The nanobody in this run covers a surface made mostly of strands and loops, where aromatic side chains lie among charged and polar ones. That surface belongs to a WG repeat-containing protein from Bacteroidota, possibly just one domain of it. All structures and outcomes here come from a computer model's assessment of the interface, not from experiments.

Target sequence: MLKKTKQILTVLTLACNFGCNCSSNSLSGLSSNNIQVDREYASIILSNGEDRLKMITYDSNPKFGSKCGFVNSFGDTVINFGKYEVFDTVNFQSYAIVKGENGIHGINRNGQIMFDAYLYGDFQLDEFSDGLLRVERNGKIGFINKKGEIVIQCQFECAENFENGQAKVALECNYNSTIMNQVEMKSNNWYFINKKGNKIKTPKHSL

Starting nanobody: QVQLQESGGGLVQPGGSLRLSCAASGTTSGIDDMGWYRQAPGKERELVASIMSSGRKVYAESVEGRFTISRDNVKNTLYLQMNSLKPEDTAMYYCRDYLHNSWGQGTQVTVSS

Modelled complex:
Amino acid sequence: MLKKTKQILTVLTLACNFGCNCSSNSLSGLSSNNIQVDREYASIILSNGEDRLKMITYDSNPKFGSKCGFVNSFGDTVINFGKYEVFDTVNFQSYAIVKGENGIHGINRNGQIMFDAYLYGDFQLDEFSDGLLRVERNGKIGFINKKGEIVIQCQFECAENFENGQAKVALECNYNSTIMNQVEMKSNNWYFINKKGNKIKTPKHSL
Amino acid sequence: QVQLQESGGGLVQPGGSLRLSCAASGTTSGIDDMGWYRQAPGKERELVASIMSSGRKVYAESVEGRFTISRDNVKNTLYLQMNSLKPEDTAMYYCRDYLHNSWGQGTQVTVSS
Repeated sequence: MLKKTKQILTVLTLACNFGCNCSSNSLSGLSSNNIQVDREYASIILSNGEDRLKMITYDSNPKFGSKCGFVNSFGDTVINFGKYEVFDTVNFQSYAIVKGENGIHGINRNGQIMFDAYLYGDFQLDEFSDGLLRVERNGKIGFINKKGEIVIQCQFECAENFENGQAKVALECNYNSTIMNQVEMKSNNWYFINKKGNKIKTPKHSL
Repeated sequence: QVQLQESGGGLVQPGGSLRLSCAASGTTSGIDDMGWYRQAPGKERELVASIMSSGRKVYAESVEGRFTISRDNVKNTLYLQMNSLKPEDTAMYYCRDYLHNSWGQGTQVTVSS
């Protein structure tokens, strides 16, 4: 029996049990509020000796849009079924990429959003390059490691993948598409950073 | 399943303006990651503009500076303001919802000299 799931839900319900407190209707109904809305982002919760969270679903072949939840190695529900949907195959040790109602997100082991997925090209999930992955917070690009920790804070409007310990980034950037639906990043202010996010001189091998 | 309905197309002279609308229904969460595509006869469908939940906008180079994508999350409606229209903008324009992989049926834009 999943009594711990009831306790988790009860705590969340009690924390929001004011008549007008967490109503999405009162917060989402004004266009001026949407202009300044920054998403609150949670921190990573590293797996400390625990097994991967296991996805639960009613679909025998989970696919994009299948409703899911997550359980721990003891069988306790940690993230309730239907809070998120499958985006891709999930290997949930410290974070997972899931489909939410309002985007594609990286979530921690408590189901809290840590970042938005960086989607390149025509809505394709990015991949790790040189051990780092591009992610977004509030439309700015940063980088996570394979544990899901943000190691370069989200600050860039454009960023290329890391290659040979370096990435080309820009604080001001425009995005354009070509005839073949390829997305190009354009800036007059490109510079290089190392894996710690520190600016470096233009490398000779980047030619 | 999300359903998308485009409107606002029509016949217009070069240099004119049109505003396309795409109304979304069948969703309680609203719209977020959205795009406009167009397809001229004999050509492949191409991305015209997109807007992500982050607010990031992408424009085709051929329309940058002339077209503006926006959305109204209260009305669940995506817009494309098209200014300084050219004959090469003539196409069927489609709305897309990325998260639901849904397409509208299209609205025709014809720019005739």

Numbering runs sequentially along each chain, not by an antibody scheme. Edits always refer to the binder, and each round is compared with the parent sequence, the best design so far.

Round 1. What does R96L do to a CDR3 arginine that forms a salt bridge with target D122?

Prediction: The variant ranks far lower, and the model cannot place it reliably. Leucine has no charge to offer D122, which suggests the salt bridge helps anchor the binder.

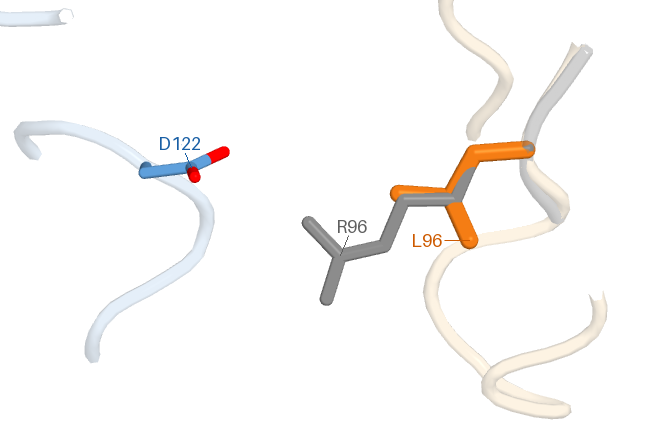
R96L overlaid on the parent's pose beside target D122, with the old side chain gray, the new one orange and the target blue. Here and below, any dashes link polar atoms that lie close in one sampled model; a bond that most other predictions lack is treated as absent in the text.

Round 2. How does D33E+R56Y+Y59T fare? Binder D33 touches target F123, and binder Y59 makes backbone hydrogen bonds with target Y175, N176 and S177. Binder R56 forms a salt bridge with target E136, hydrogen-bonds to the G139 backbone, and both leans on and hydrogen-bonds to Y175.

Prediction: It comes out far behind, with no dependable binding geometry. Losing the arginine's charge is a plausible cause, but the three edits cannot be separated.

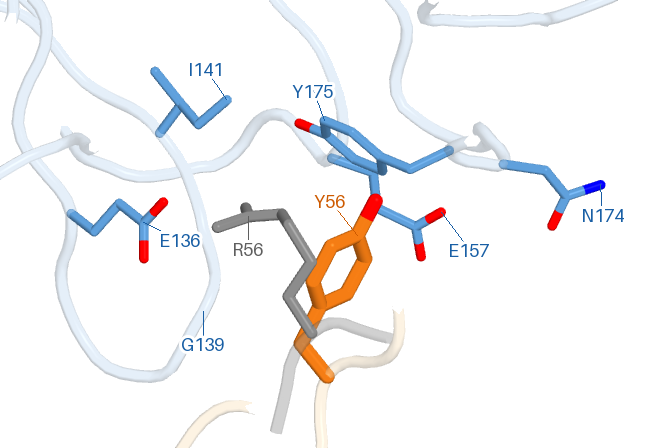
R56Y overlaid on the parent's pose near target E136, G139 and Y175.

Round 3. What about D32E+S54N+R56V? Binder D32 rests against target N102, binder S54 grazes target E136, N138 and G139, and binder R56 has its links to E136, G139 and Y175.

Prediction: This is expected to be a much weaker binder, and its placement is uncertain. Valine can reproduce none of the arginine's polar contacts, though the other edits may share the blame.

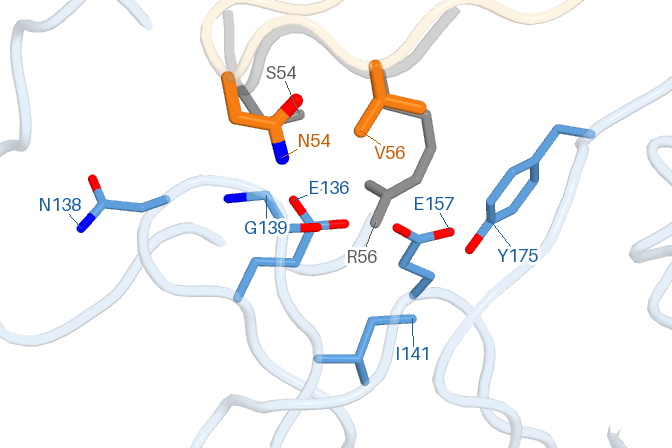
R56V and S54N overlaid on the parent's pose near target E136, N138 and Y175.

Round 4. What happens with D33E alone, which lengthens the CDR1 acid touching target F123?

Prediction: It ranks about level, so the parent sequence stays. The pose shifts, the glutamate reaches target L119 as well as F123, and binder R56 meets target Y118, all without net benefit. This edit alone is therefore unlikely to explain round 2.

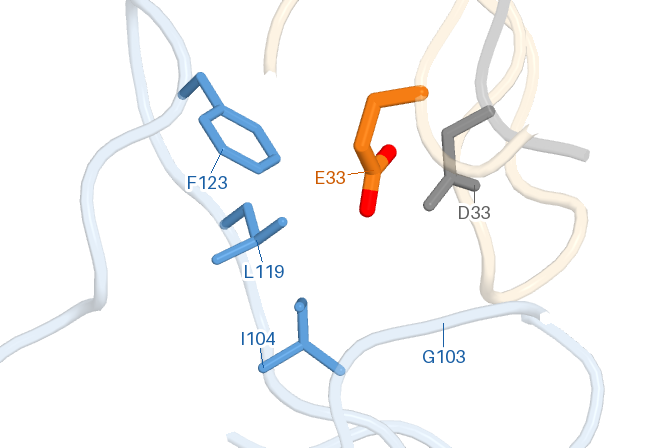
D33E beside target L119 and F123.

Round 5. How does S54T affect the CDR2 serine that only brushes target E136, N138 and G139?

Prediction: It comes out ahead and becomes the parent sequence. In a shifted pose, the threonine sits against target D116 and E136 and hydrogen-bonds to E136. Its added methyl group may fill space while steadying the hydroxyl beside the acid.

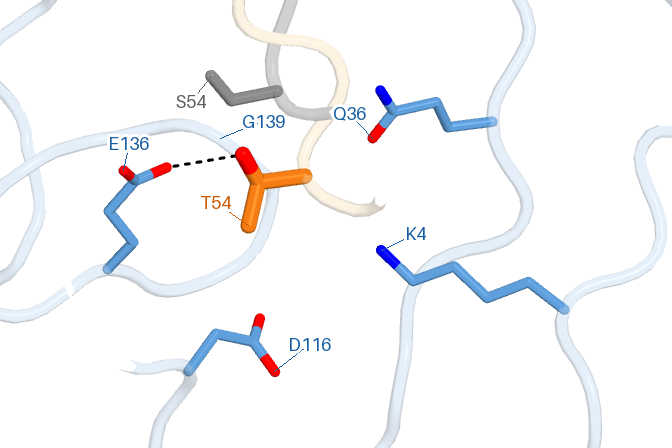
S54T with target D116, E136 and G139.

Round 6. What comes of Y98W, which enlarges a CDR3 ring lying against target F123?

Prediction: The variant scores below the parent sequence and is dropped. Tryptophan adds contacts with target F64, I104 and L119, and binder S50 and M52 gain some too. But the pose moves: binder V58 leaves target Y175 and N176, and binder L47 loses its backbone hydrogen bond to target N181. The local gain seems to cost more elsewhere.

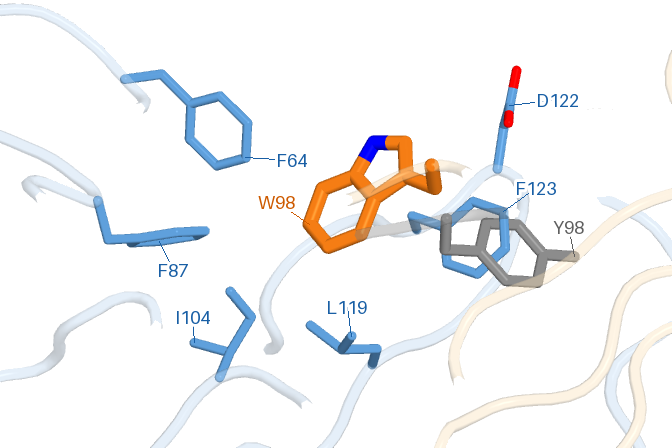
Y98W among target F64, I104, L119 and F123.

Round 7. And L99Y, next door? The binder's leucine contacts target K99, N102, G103 and I104, with a backbone hydrogen bond to K99.

Prediction: It ranks far higher and is carried forward. The pose adjusts, and the tyrosine nestles against target F64, F87, K99, I104 and F123 while hydrogen-bonding to E85. Binder D32 also gains a salt bridge to target K99. A ring with a polar tip appears well matched to this aromatic pocket with an acid at its edge.

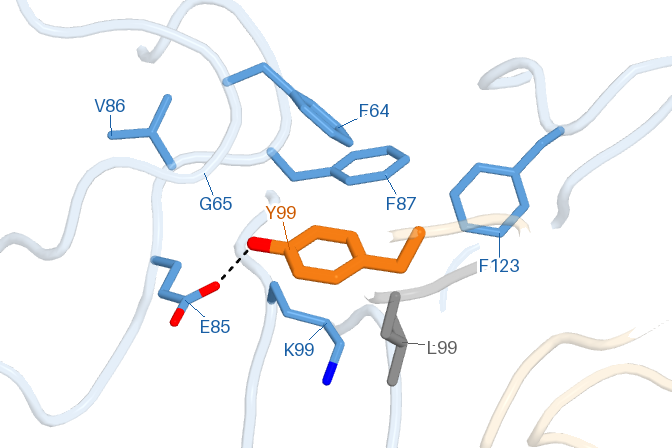
L99Y with target F64, E85, F87, K99 and F123.

Round 8. What does R56K change? The binder's arginine now lies against target Y118 and Y175, hydrogen-bonds to the L119 backbone and pairs with E136.

Prediction: Despite keeping the charge, the variant falls far behind and has no convincing pose. Arginine's flat guanidinium can rest against rings and donate hydrogen bonds in several directions, which lysine probably cannot match here.

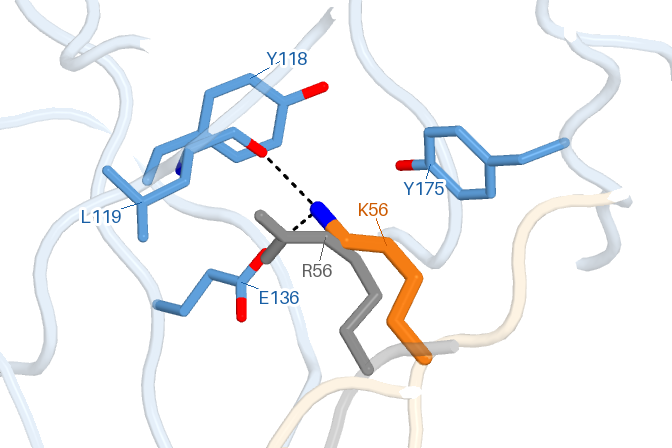
R56K with target Y118, L119, E136 and Y175.

Round 9. How does M52E play out, at a CDR2 methionine that makes only glancing contact with target F123?

Prediction: A much weaker binder is expected, and the model settles on no reliable arrangement. So light a contact hardly explains this. One possibility is that a negative charge is poorly tolerated between target L119, F123 and the acidic E136.

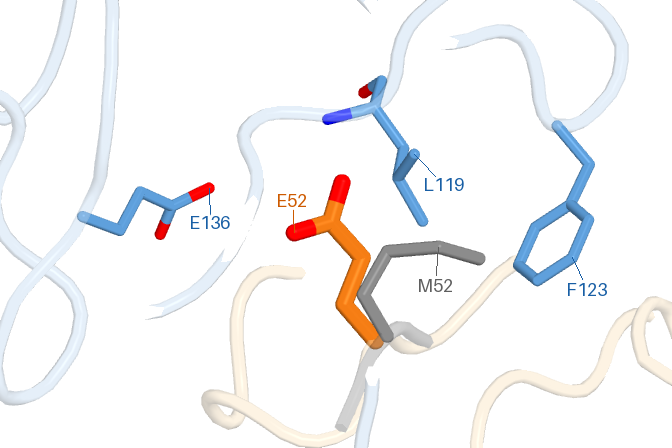
M52E overlaid on the parent's pose near target L119, F123 and E136.

Round 10. Where does D33S+T54A+Y99K land? Binder D33 touches target F123, binder T54 engages target D116 and E136, and binder Y99 occupies the aromatic pocket beside target E85.

Prediction: It scores far below the parent sequence, without a trustworthy pose. The hydroxyl at binder position 54 and the ring at 99 disappear together, plausibly undoing earlier gains, but no single edit is isolated.

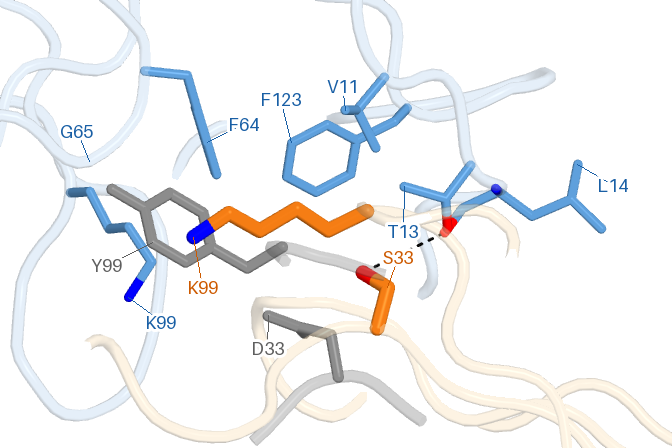
Y99K and D33S with target residues including F64, K99 and F123.

Round 11. What is the effect of G55L+Y59E+Y99W? Binder G55 has no lasting target contact, binder Y59 bonds through its backbone to target Y175, N176 and S177, and binder Y99 fills the pocket.

Prediction: The ranking is essentially unchanged, and the parent sequence stays. Tryptophan keeps the pocket contacts and the hydrogen bond to target E85, glutamate keeps the backbone bonds, and leucine reaches target Q36. Binder D32 gains a hydrogen bond, while binder A60 and E64 each lose one. These substitutions look tolerated, although opposing effects could cancel.

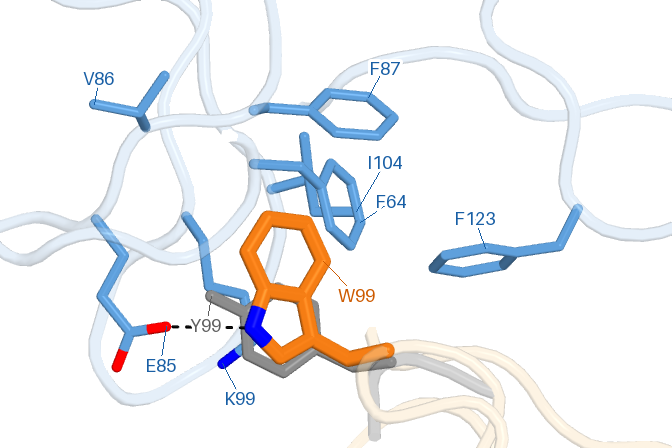
Y99W with target F64, E85, F87 and F123.

Round 12. How about G30Y+D32N+Y59F? Binder G30 makes no consistent contact, binder D32 pairs with target K99 and touches N102, and binder Y59 has its backbone bonds to target Y175, N176 and S177.

Prediction: The trio ranks higher and becomes the parent sequence. In a shifted pose, binder Y30 lies across target E85, K99, G100 and E101, with a backbone hydrogen bond to K99. Binder N32 trades the salt bridge for hydrogen bonds to target K99 and the backbones of E101 and G103, while binder F59 preserves the backbone pairing. The richer CDR1 contacts probably help, but the credit belongs to the set.

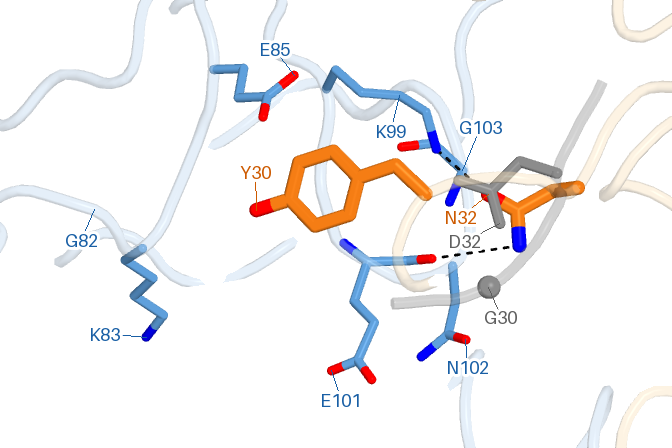
D32N and G30Y with target E85, K99, E101, N102 and G103.

Round 13. What follows from Y30F+S53N+Y98E? Binder Y30 covers target E85 and K99 to E101, binder S53 skims target R39 and N102 to I104, and binder Y98 leans on target F123.

Prediction: It comes out far behind, with its position on the target unresolved. Replacing the ring at binder position 98 with an acid near target F123 and D122 is a reasonable suspect, though the other edits may contribute.

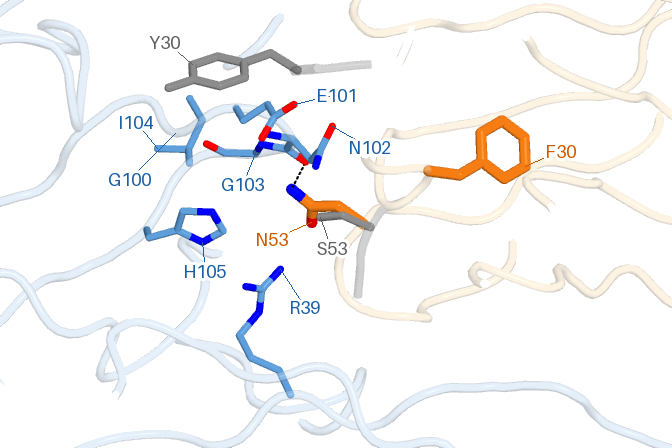
S53N and Y30F near target R39 and G100 to H105.

Round 14. What does D33I do, putting a hydrophobic side chain where the binder's aspartate meets target F123?

Prediction: The variant ranks far lower. Isoleucine still touches F123, but the pose shifts, binder N32 loses its hydrogen bond to target K99, and binder Y99 parts from target F87. Since glutamate was tolerated, an acid here may help position the binder's loops in a way the target contacts do not reveal.

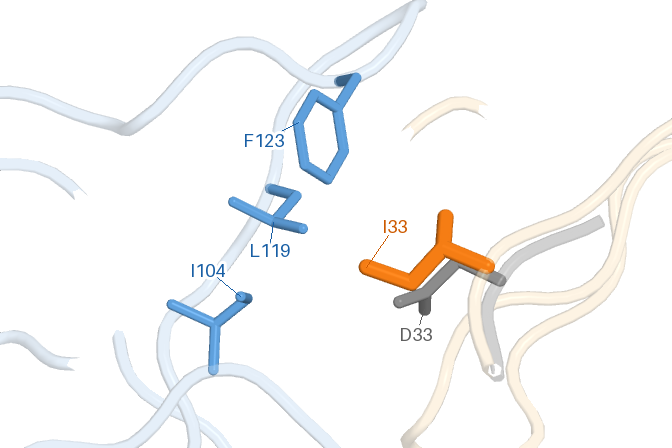
D33I beside target I104, L119 and F123.

Round 15. How does R56K behave in the current parent sequence, where the arginine contacts target Y118, pairs with E136, and both touches and hydrogen-bonds to Y175?

Prediction: Again it scores far below its parent, with no reliable pose. The repeat supports the inference that this site needs arginine's shape as well as its charge.

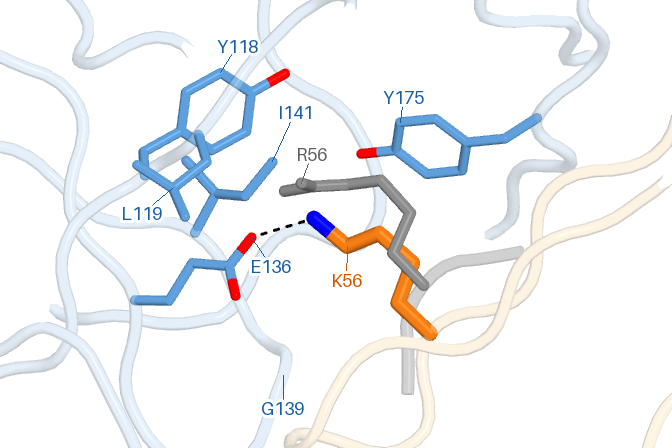
R56K with target Y118, E136 and Y175.

The best design overall comes from round 12. It carries G30Y+D32N+S54T+Y59F+L99Y, has a confidently modelled interface, and is predicted to be a much stronger binder than the starting nanobody.

Final sequence: QVQLQESGGGLVQPGGSLRLSCAASGTTSYINDMGWYRQAPGKERELVASIMSTGRKVFAESVEGRFTISRDNVKNTLYLQMNSLKPEDTAMYYCRDYYHNSWGQGTQVTVSS

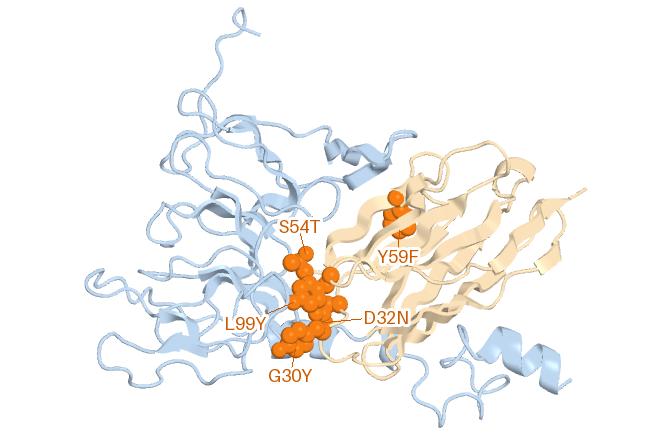
The final complex, with the target pale blue, the binder pale orange and side chains that differ from the start as orange spheres.

The predictions favor arginines at binder positions 56 and 96, facing target E136 and D122, and a threonine at 54 that also hydrogen-bonds to E136. At binder position 99 they favor a ring that fills the pocket of target F64, F87 and F123 and donates a hydrogen bond to E85: tyrosine, or possibly tryptophan. Binder Y30 and N32, tested together with F59, suit the target stretch from K99 to G103. Binder position 59 holds target Y175 to S177 through its backbone, so its side chain appears more negotiable.

The same predictions favor keeping an acid at binder position 33, methionine at 52 and tyrosine at 98. The things to avoid are replacing either arginine, even with lysine at 56, an acid at 52, isoleucine at 33, and extra bulk at 98 that gains local contacts while loosening the rest of the interface.